Scientist: The target is an SMI1/KNR4 family protein from Streptomyces: MSDTIDRLTRIVPPPGSPTGKDGSSHRQDLGFSLPEDYERLVEIYGGSRWDDYLYILEPGCPNSHYDMVTWEREQSEILEEDWQFEEKPAQLRPKGSRLVPWATTDNGEVLFWLLLPGQAPEDWTVMIREARGEGWEHFRMGCVDFLVAALTGEVRSEILSSRFPLAEHRVEPLSIPHAPARNLSHRTRP

The starting design is a 64-residue minibinder: DEEEELEEYYLRKFLRQMARQNGVPIEELERVLESGGFDPAAILDEEEWERLVAFLHEYLRRRR

In silico complex, binder last:
């Protein structure tokens, strides 16, 4: 069968430096297993920025601003606080439903998996939370299916920026920002 | 007045996410927006919102 991750790599070729690391220990930090499509996405691309806009989180990301373990904890706390002021989306109505973040954007949107009770990770679907507003979207597909569909225009989110995706797709690793020039303490200024 | 409070709540939600994403205090982002002439209670249309977002991205890019 044609693998959606294979389609993704043809649309947006991976960077030339594979991560090489096995991050499978994240289960103990999170307390649950992750979908296979996501694990392949992170194995191939790592935590990464797509089309200058969408950021894929990585468990234990070297850039700590995009560490999925931290994000999961913090988003759970944020949502619990926000439910005091906002209605939950209807998709969370089943008892035991959860949201787990897998991506974020330059506009503060957060992309979650929707975990319904009893679902295996392979069956989790995508939800998107509006940053400025109370809007939610639900896409009945896995995260790599969603990423491919968004990049190709097969789906269009009303919440994500109208400038996403780009006409020419880019992916970049989430590296630690370059350090300020520390030796510039000796620089001469005009 | 109640609409302005809701808009301030939504702006603060957005700033909270940006602050966490970039490791900066939310109060810093609030000051930056003020210095750029953005009113925290303003009701912004889509284009004005995009300009606010672009302004913050430029600040955050240079801050790094």
């Amino acid at each position: 069968m044609s693998d959606t991750i294979d389609r993704l790599t043809r649309i947006v070729p991976p960077p030339g430096s594979p991560t090489g690391k096995d991050g499978s220990s994240h289960r103990q930090d999170l307390g649950f297993s992750l979908p296979e499509d996501y694990e392949r996405l992170v194995e191939i691309y790592g935590g990464s920025r797509w089309d200058d806009y969408l950021y894929i989180l990585e468990p234990g990301c070297p850039n700590s601003h995009y560490d999925m373990v931290t994000w999961e904890r913090e988003q759970s706390e944020i949502l619990e606080e926000d439910w005091q002021f906002e209605e939950k989306p209807a998709q969370l109505r089943p008892k035991g439903s959860r949201l787990v973040p897998w991506a974020t954007t330059d506009n503060g949107e957060v992309l979650f998996w929707l975990l319904l009770p009893g679902q295996a990770p392979e069956d989790w679907t995508v939800m998107i939370r509006e940053a400025r507003g109370e809007g939610w979207e639900h896409f009945r597909m896995g995260c790599v299916d969603f990423l491919v569909a968004a990049l190709t225009g097969e789906v269009r989110s009303e919440i994500l920026s109208s400038r996403f995706p780009l006409a020419e797709h880019r992916v970049e690793p989430l590296s630690i920002p370059h350090a300020p020039a520390r030796n510039l303490s000796h620089r001469t200024r005009p | 007045d109640e609409e302005e409070e809701l808009e301030e709540y939504y702006l603060r939600k957005f700033l909270r996410q940006m602050a966490r994403q970039n490791g900066v205090p939310i109060e810093e982002l609030e000051r930056v927006l003020e210095s750029g002439g953005f009113d925290p209670a303003a009701i912004l249309d889509e284009e004005e919102w995009e300009r606010l977002v672009a302004f913050l991205h430029e600040y955050l890019r240079r801050r790094r």

Colleague: Every structure and binding outcome here is computed rather than measured.

Scientist: Binder Lys13, in helix 1, forms a salt bridge with target Glu86, hydrogen-bonds to the Gly133 backbone and lies near Arg129. What does Lys13Met do to the strength of the complex?

Colleague: It is predicted to weaken it greatly. The mutant cannot be placed reliably on the target. Methionine has neither charge nor a side-chain hydrogen-bond donor, so it probably removes an anchor.

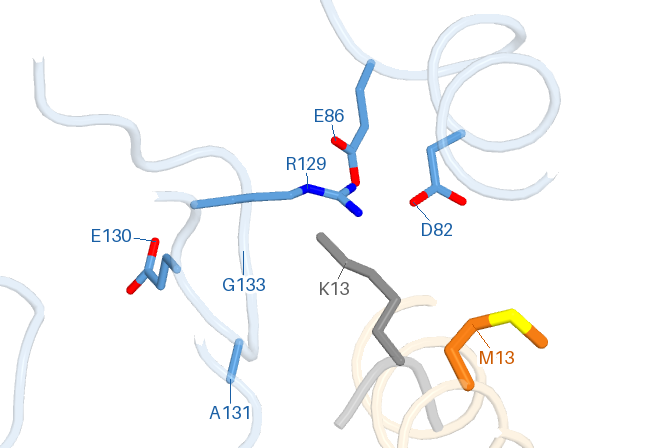
Lys13Met near target Glu86, Arg129 and Gly133, with the old side chain gray, the new one orange and target residues blue. Only one of the repeated predictions is pictured each time, with dashes for its possible hydrogen bonds; only those that persist from model to model count as bonds in the text.

Scientist: Binder Arg16, a turn along, pairs with target Asp82. How does binding shift, if at all, with Arg16Leu?

Colleague: It shifts downward in the prediction. Leucine finds no lasting contact, and binder Gln17, Arg20 and Gln21 lose polar interactions too. This acidic stretch of the target seems to prefer a positive partner.

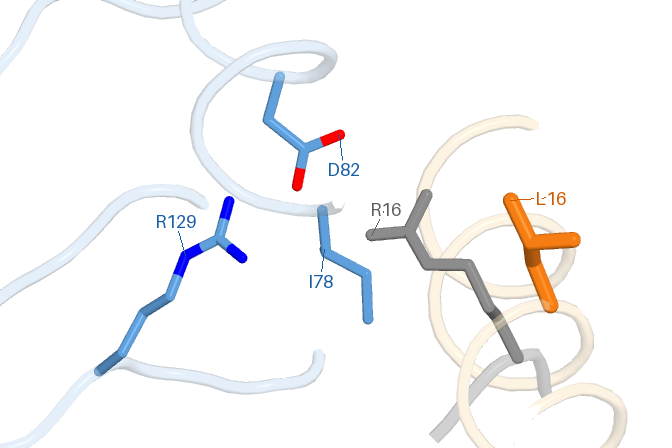
Arg16Leu beside target Ile78, Asp82 and Arg129.

Scientist: In helix 1, Tyr9 touches and hydrogen-bonds to target Glu86, while Tyr10 lies along target Arg132, Gly133 and Glu134, bonding to the last. Would you expect Tyr9Leu+Tyr10Leu to help engagement?

Colleague: No, I would expect it to hinder engagement severely. Leu9 has no stable partner, Leu10 keeps only Arg132 and Gly133, and the binder shifts, losing hydrogen bonds from its Gln17 and Gln21. This mutant alone cannot separate the two substitutions.

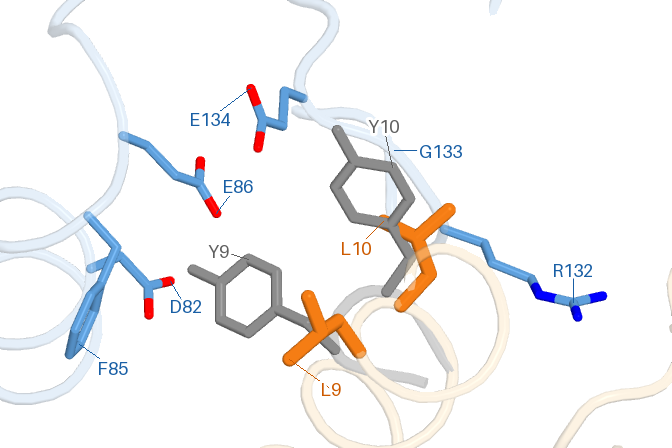
Tyr9Leu+Tyr10Leu with target Glu86, Arg132, Gly133 and Glu134.

Scientist: Also in helix 1, Leu11 has no stable contact, while Gln21 rests against target Trp71 and Thr104 and bonds to the Thr105 backbone. Is binding better with Leu11Thr+Gln21Tyr?

Colleague: No, it is predicted to be far worse. Thr11 grazes target Arg132, and Tyr21 keeps the packing without the hydrogen bond. The rigid ring may fit poorly, or threonine may unsettle the helix, or both.

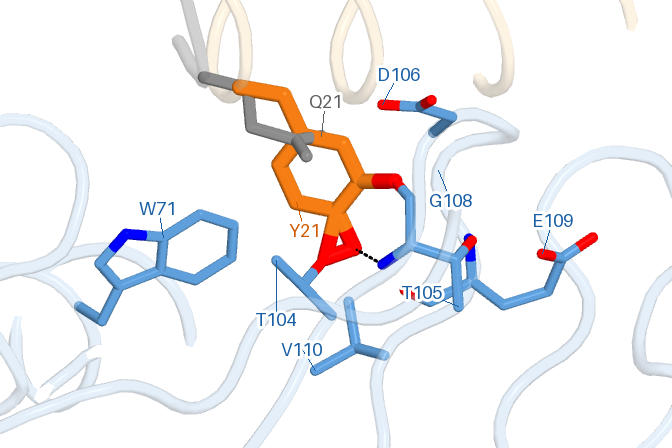
Gln21Tyr among target Trp71, Thr104 and Thr105.

Scientist: Binder Phe14, in helix 1, leans on target Asn107. Which word suits binding with Phe14His, stronger or weaker?

Colleague: Weaker, by a large predicted margin. Histidine still meets Asn107, now joined by binder Val53, but binder Gln21 loses its bond to target Thr105. A larger, less polar ring probably covers this loop better.

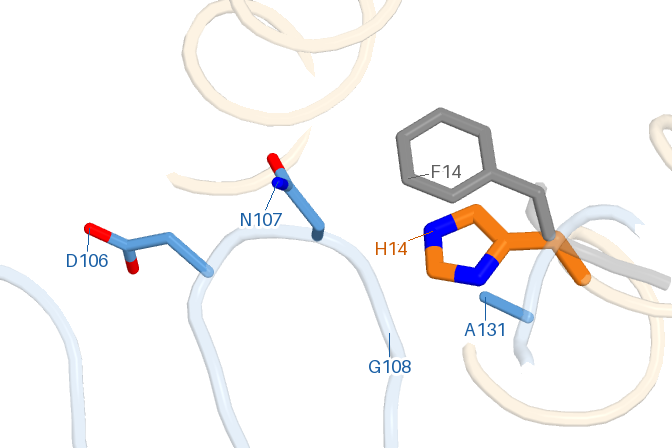
Phe14His next to target Asp106, Asn107 and Gly108.

Scientist: Returning to binder Leu11, with no firm target contact, does Leu11Ile tend to improve or spoil binding?

Colleague: It tends to spoil it, as modelled. Isoleucine makes no firm contact either, so the interface doesn't explain this. Branching near the backbone may suit the helix less well.

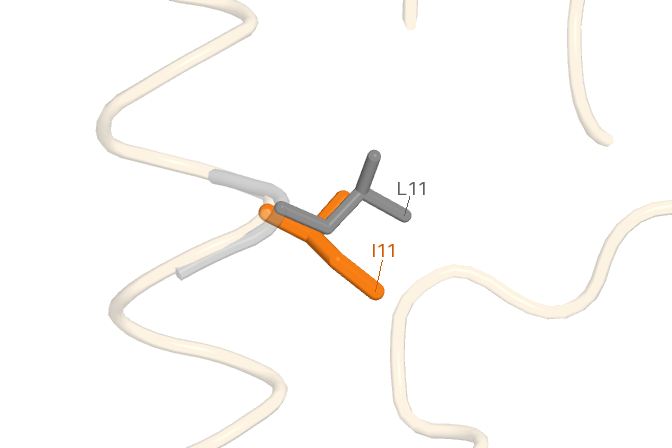
Leu11Ile, with no target residue near enough to draw.

Scientist: Binder Tyr10 covers the target loop from Arg132 to Glu134. What does Tyr10Gln do to the complex?

Colleague: It weakens it in the prediction. Glutamine stays against Arg132 and Gly133 and trades the Glu134 hydrogen bond for one to the Gly133 backbone. A flexible polar side chain may offer a poorer packing surface.

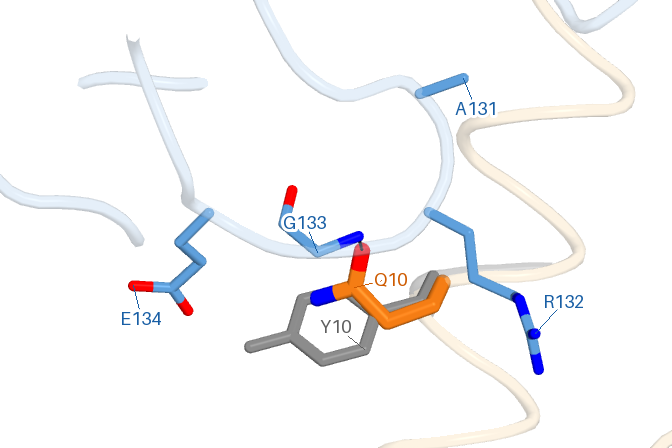
Tyr10Gln alongside target Arg132, Gly133 and Glu134.

Scientist: Binder Val53, in helix 3, just brushes target Asp106 and Asn107. How does binding shift with Val53Ser?

Colleague: Predicted binding shifts downward. Serine makes the same faint contacts, leaving the cause unclear. Valine's nonpolar bulk might support the binder's own fold.

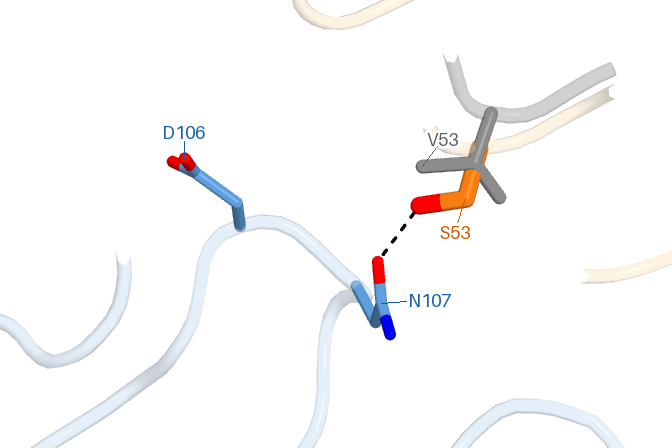
Val53Ser near target Asp106 and Asn107.

Scientist: Binder Gln17, in helix 1, hydrogen-bonds to target Gln75 and sits against Gly108. Should Gln17Pro help engagement?

Colleague: No, it is expected to hinder it. Proline holds no stable contact, and binder Gln21 loses its bond to target Thr105, although binder Phe14 reaches Gly108. Lacking a backbone amide hydrogen, proline probably distorts the helix.

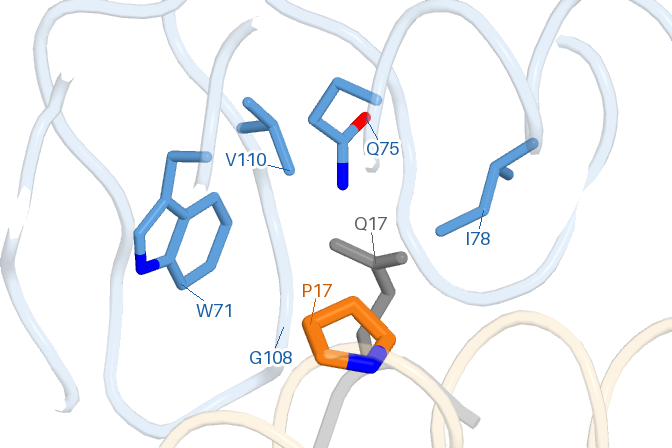
Gln17Pro with target Trp71, Gln75 and Gly108.

Scientist: Binder His57, in helix 3, touches target Asp106 and bonds to its backbone. Does His57Met bind better?

Colleague: No, predicted binding is about the same, so the parent stays. Methionine keeps the packing without the bond, while binder Arg64 gains a hydrogen bond to target Tyr66. The histidine's bond seems dispensable or compensated.

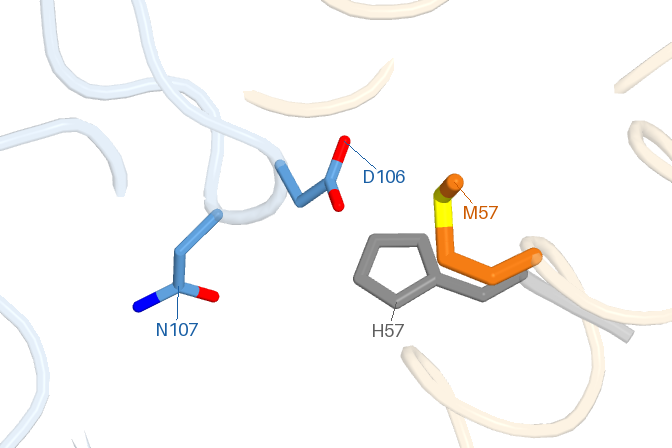
His57Met beside target Asp106 and Asn107.

Scientist: Take binder Tyr10 again, with its loop packing and bond to target Glu134. Is Tyr10Leu alone stronger or weaker?

Colleague: Neither; it is computed to be about equal, and tyrosine stays. Leucine rests on Gly133, while binder Lys13 and Phe14 gain contact with target Ala131. The Glu134 bond thus looks optional, and the earlier double mutant probably suffered from Tyr9Leu, alone or in combination.

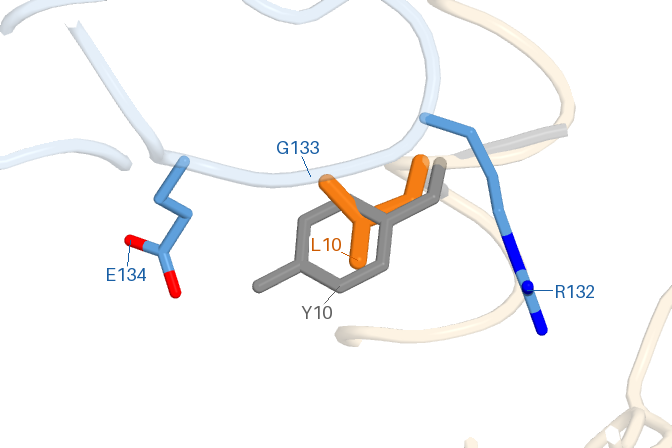
Tyr10Leu against target Arg132, Gly133 and Glu134.

Scientist: Binder Tyr9 and Lys13 both engage target Glu86. Does Tyr9His+Lys13Arg tend to improve or spoil binding?

Colleague: It tends to improve predicted binding, and this mutant becomes the parent. His9 bonds to Glu86 and touches target Asp82. Arg13 forms salt bridges with both and hydrogen-bonds to the target backbone at Glu130, Ala131 and Gly133, despite lying against positive Arg129. Binder Arg16 gives up Asp82, and Tyr10 its Glu134 bond. Arginine's broad charged group plausibly ties the acids to the loop, though neither substitution is tested alone.

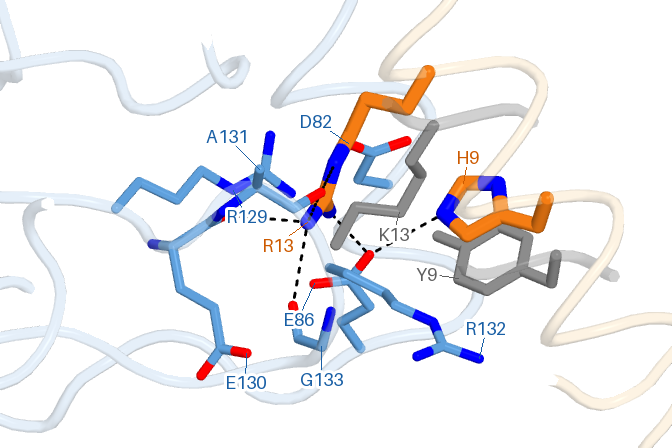
Tyr9His+Lys13Arg among target Asp82, Glu86 and Arg129 through Gly133.

Scientist: In this parent, Gln21 lies against target Tyr66 and Trp71, and its backbone bonds to target His65 and Tyr66. What does Gln21Met do to the complex?

Colleague: It is predicted to strengthen it, and is carried forward. Methionine keeps those contacts and adds target Tyr55, Thr104, Thr105 and Asp106. A flexible nonpolar chain probably fills this partly aromatic pocket better than an amide does.

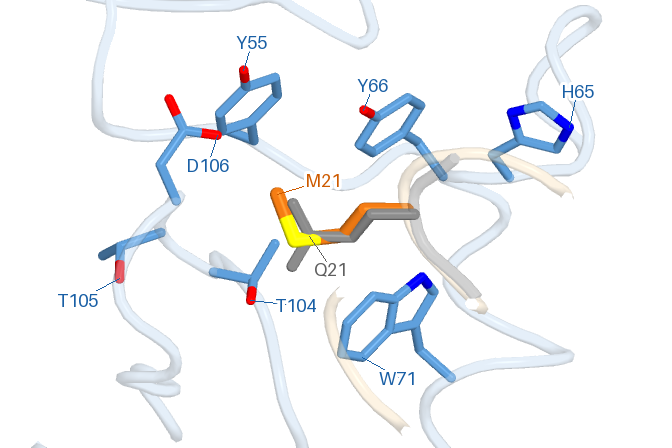
Gln21Met amid target Tyr55, Tyr66, Trp71 and Thr104.

Scientist: Binder Gln17 now touches target Trp71 and Gly108, bonding to Thr104 and the backbones of Thr105 and Glu109. How does binding shift with Gln17Val?

Colleague: It shifts upward in the prediction, giving a new parent. Valine keeps the packing without those hydrogen bonds. Binder Leu6 gains target Phe85, and binder His9 moves its bond from Glu86 to Asp82. Burying an amide means stripping away water, so a compact nonpolar group may be the better bargain.

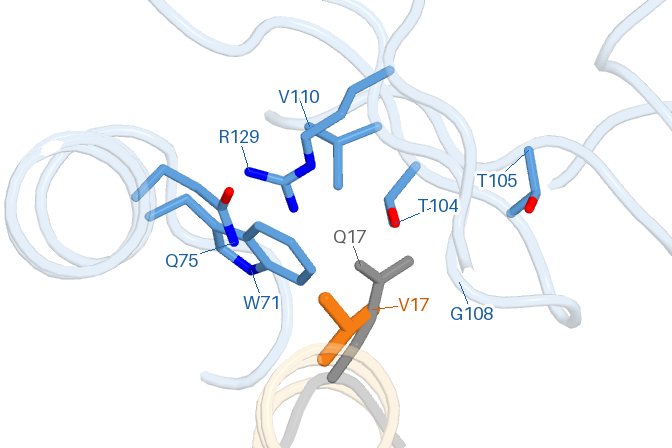
Gln17Val near target Trp71, Thr104 and Gly108.

Scientist: Binder Leu60, in helix 3, has no lasting target contact. Would you expect Leu60Phe to help?

Colleague: No, modelled engagement seems unaffected, and the parent stays. Binder Met21 picks up target Asp106, but phenylalanine itself finds no partner, so its extra bulk probably goes unused.

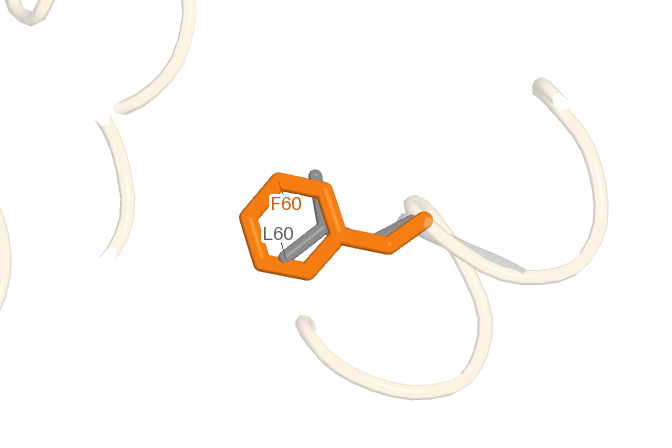
Leu60Phe, with no target residue within drawing range.

Scientist: Binder Asn22, in helix 1, only grazes target His65. Is binding better with Asn22His?

Colleague: No, about the same by prediction, so it isn't kept. His22 meets target Pro180, and binder His57 meets Pro180 and Leu184. These lie near the target's C-terminus, which may be too mobile to offer much grip.

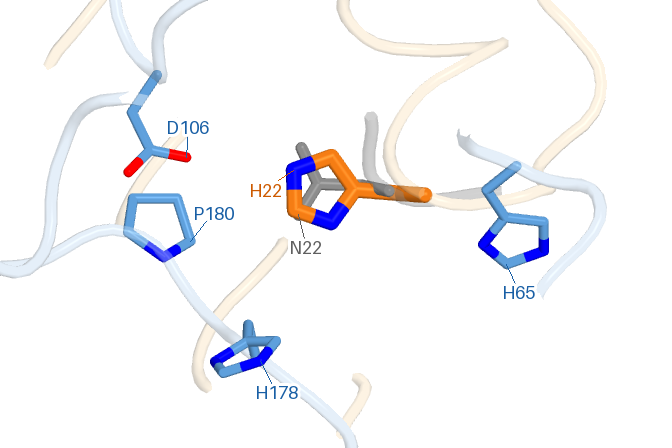
Asn22His with target His65, His178 and Pro180.

Scientist: Binder Leu6, early in helix 1, rests on target Phe85. Is binding with Leu6Arg stronger or weaker?

Colleague: Neither; the prediction is about equal, and leucine stays. Arginine also lies against Phe85 and adds a bond to its backbone, which may merely replace one to water.

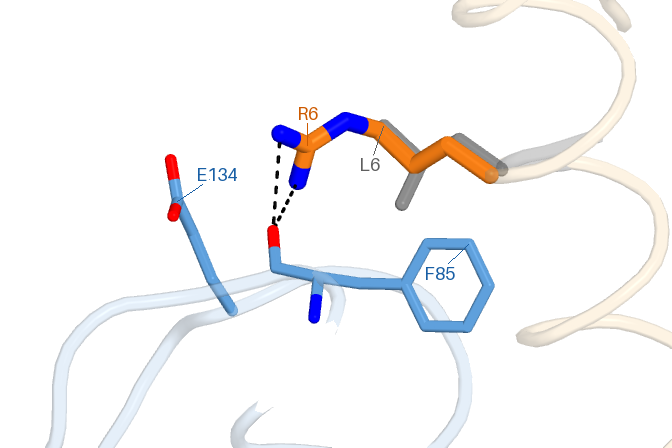
Leu6Arg beside target Phe85 and Glu134.

Scientist: Which design comes out best overall?

Colleague: The one carrying Tyr9His+Lys13Arg+Gln17Val+Gln21Met, predicted to bind far better than the start: DEEEELEEHYLRRFLRVMARMNGVPIEELERVLESGGFDPAAILDEEEWERLVAFLHEYLRRRR

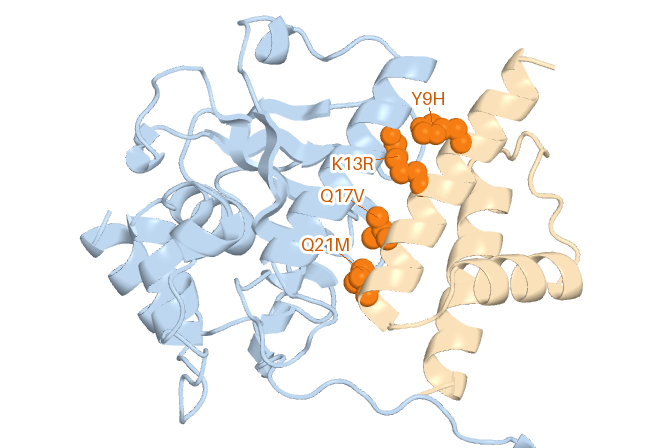
The final complex, with the target pale blue, the binder pale orange and side chains that differ from the start as orange spheres.

Scientist: What does this target want from a binder?

Colleague: The predictions favor an interface carried by helix 1, with positive side chains facing the target's acids. Binder Arg13 pairs with Asp82 and Glu86, Arg16 now with Glu77 and Glu81, and Arg20 with Glu74. Beside them, position 9 seems to suit a ring that can hydrogen-bond.

They also favor nonpolar packing: binder Phe14 over target Asn107 and Gly108, compact Val17 against Trp71, and flexible Met21 among Tyr55, Tyr66 and Trp71. Binder position 10 accepts tyrosine or leucine against target Gly133, while binder Glu7 and Trp49 hold target Arg132.

They argue against removing the charge at binder positions 13 or 16, putting proline within helix 1, placing smaller polar residues at 10, 14 or 53, or replacing Leu11 with a chain branched near the backbone. Extra contacts at the edge, from positions 6 and 22, bring no clear predicted gain.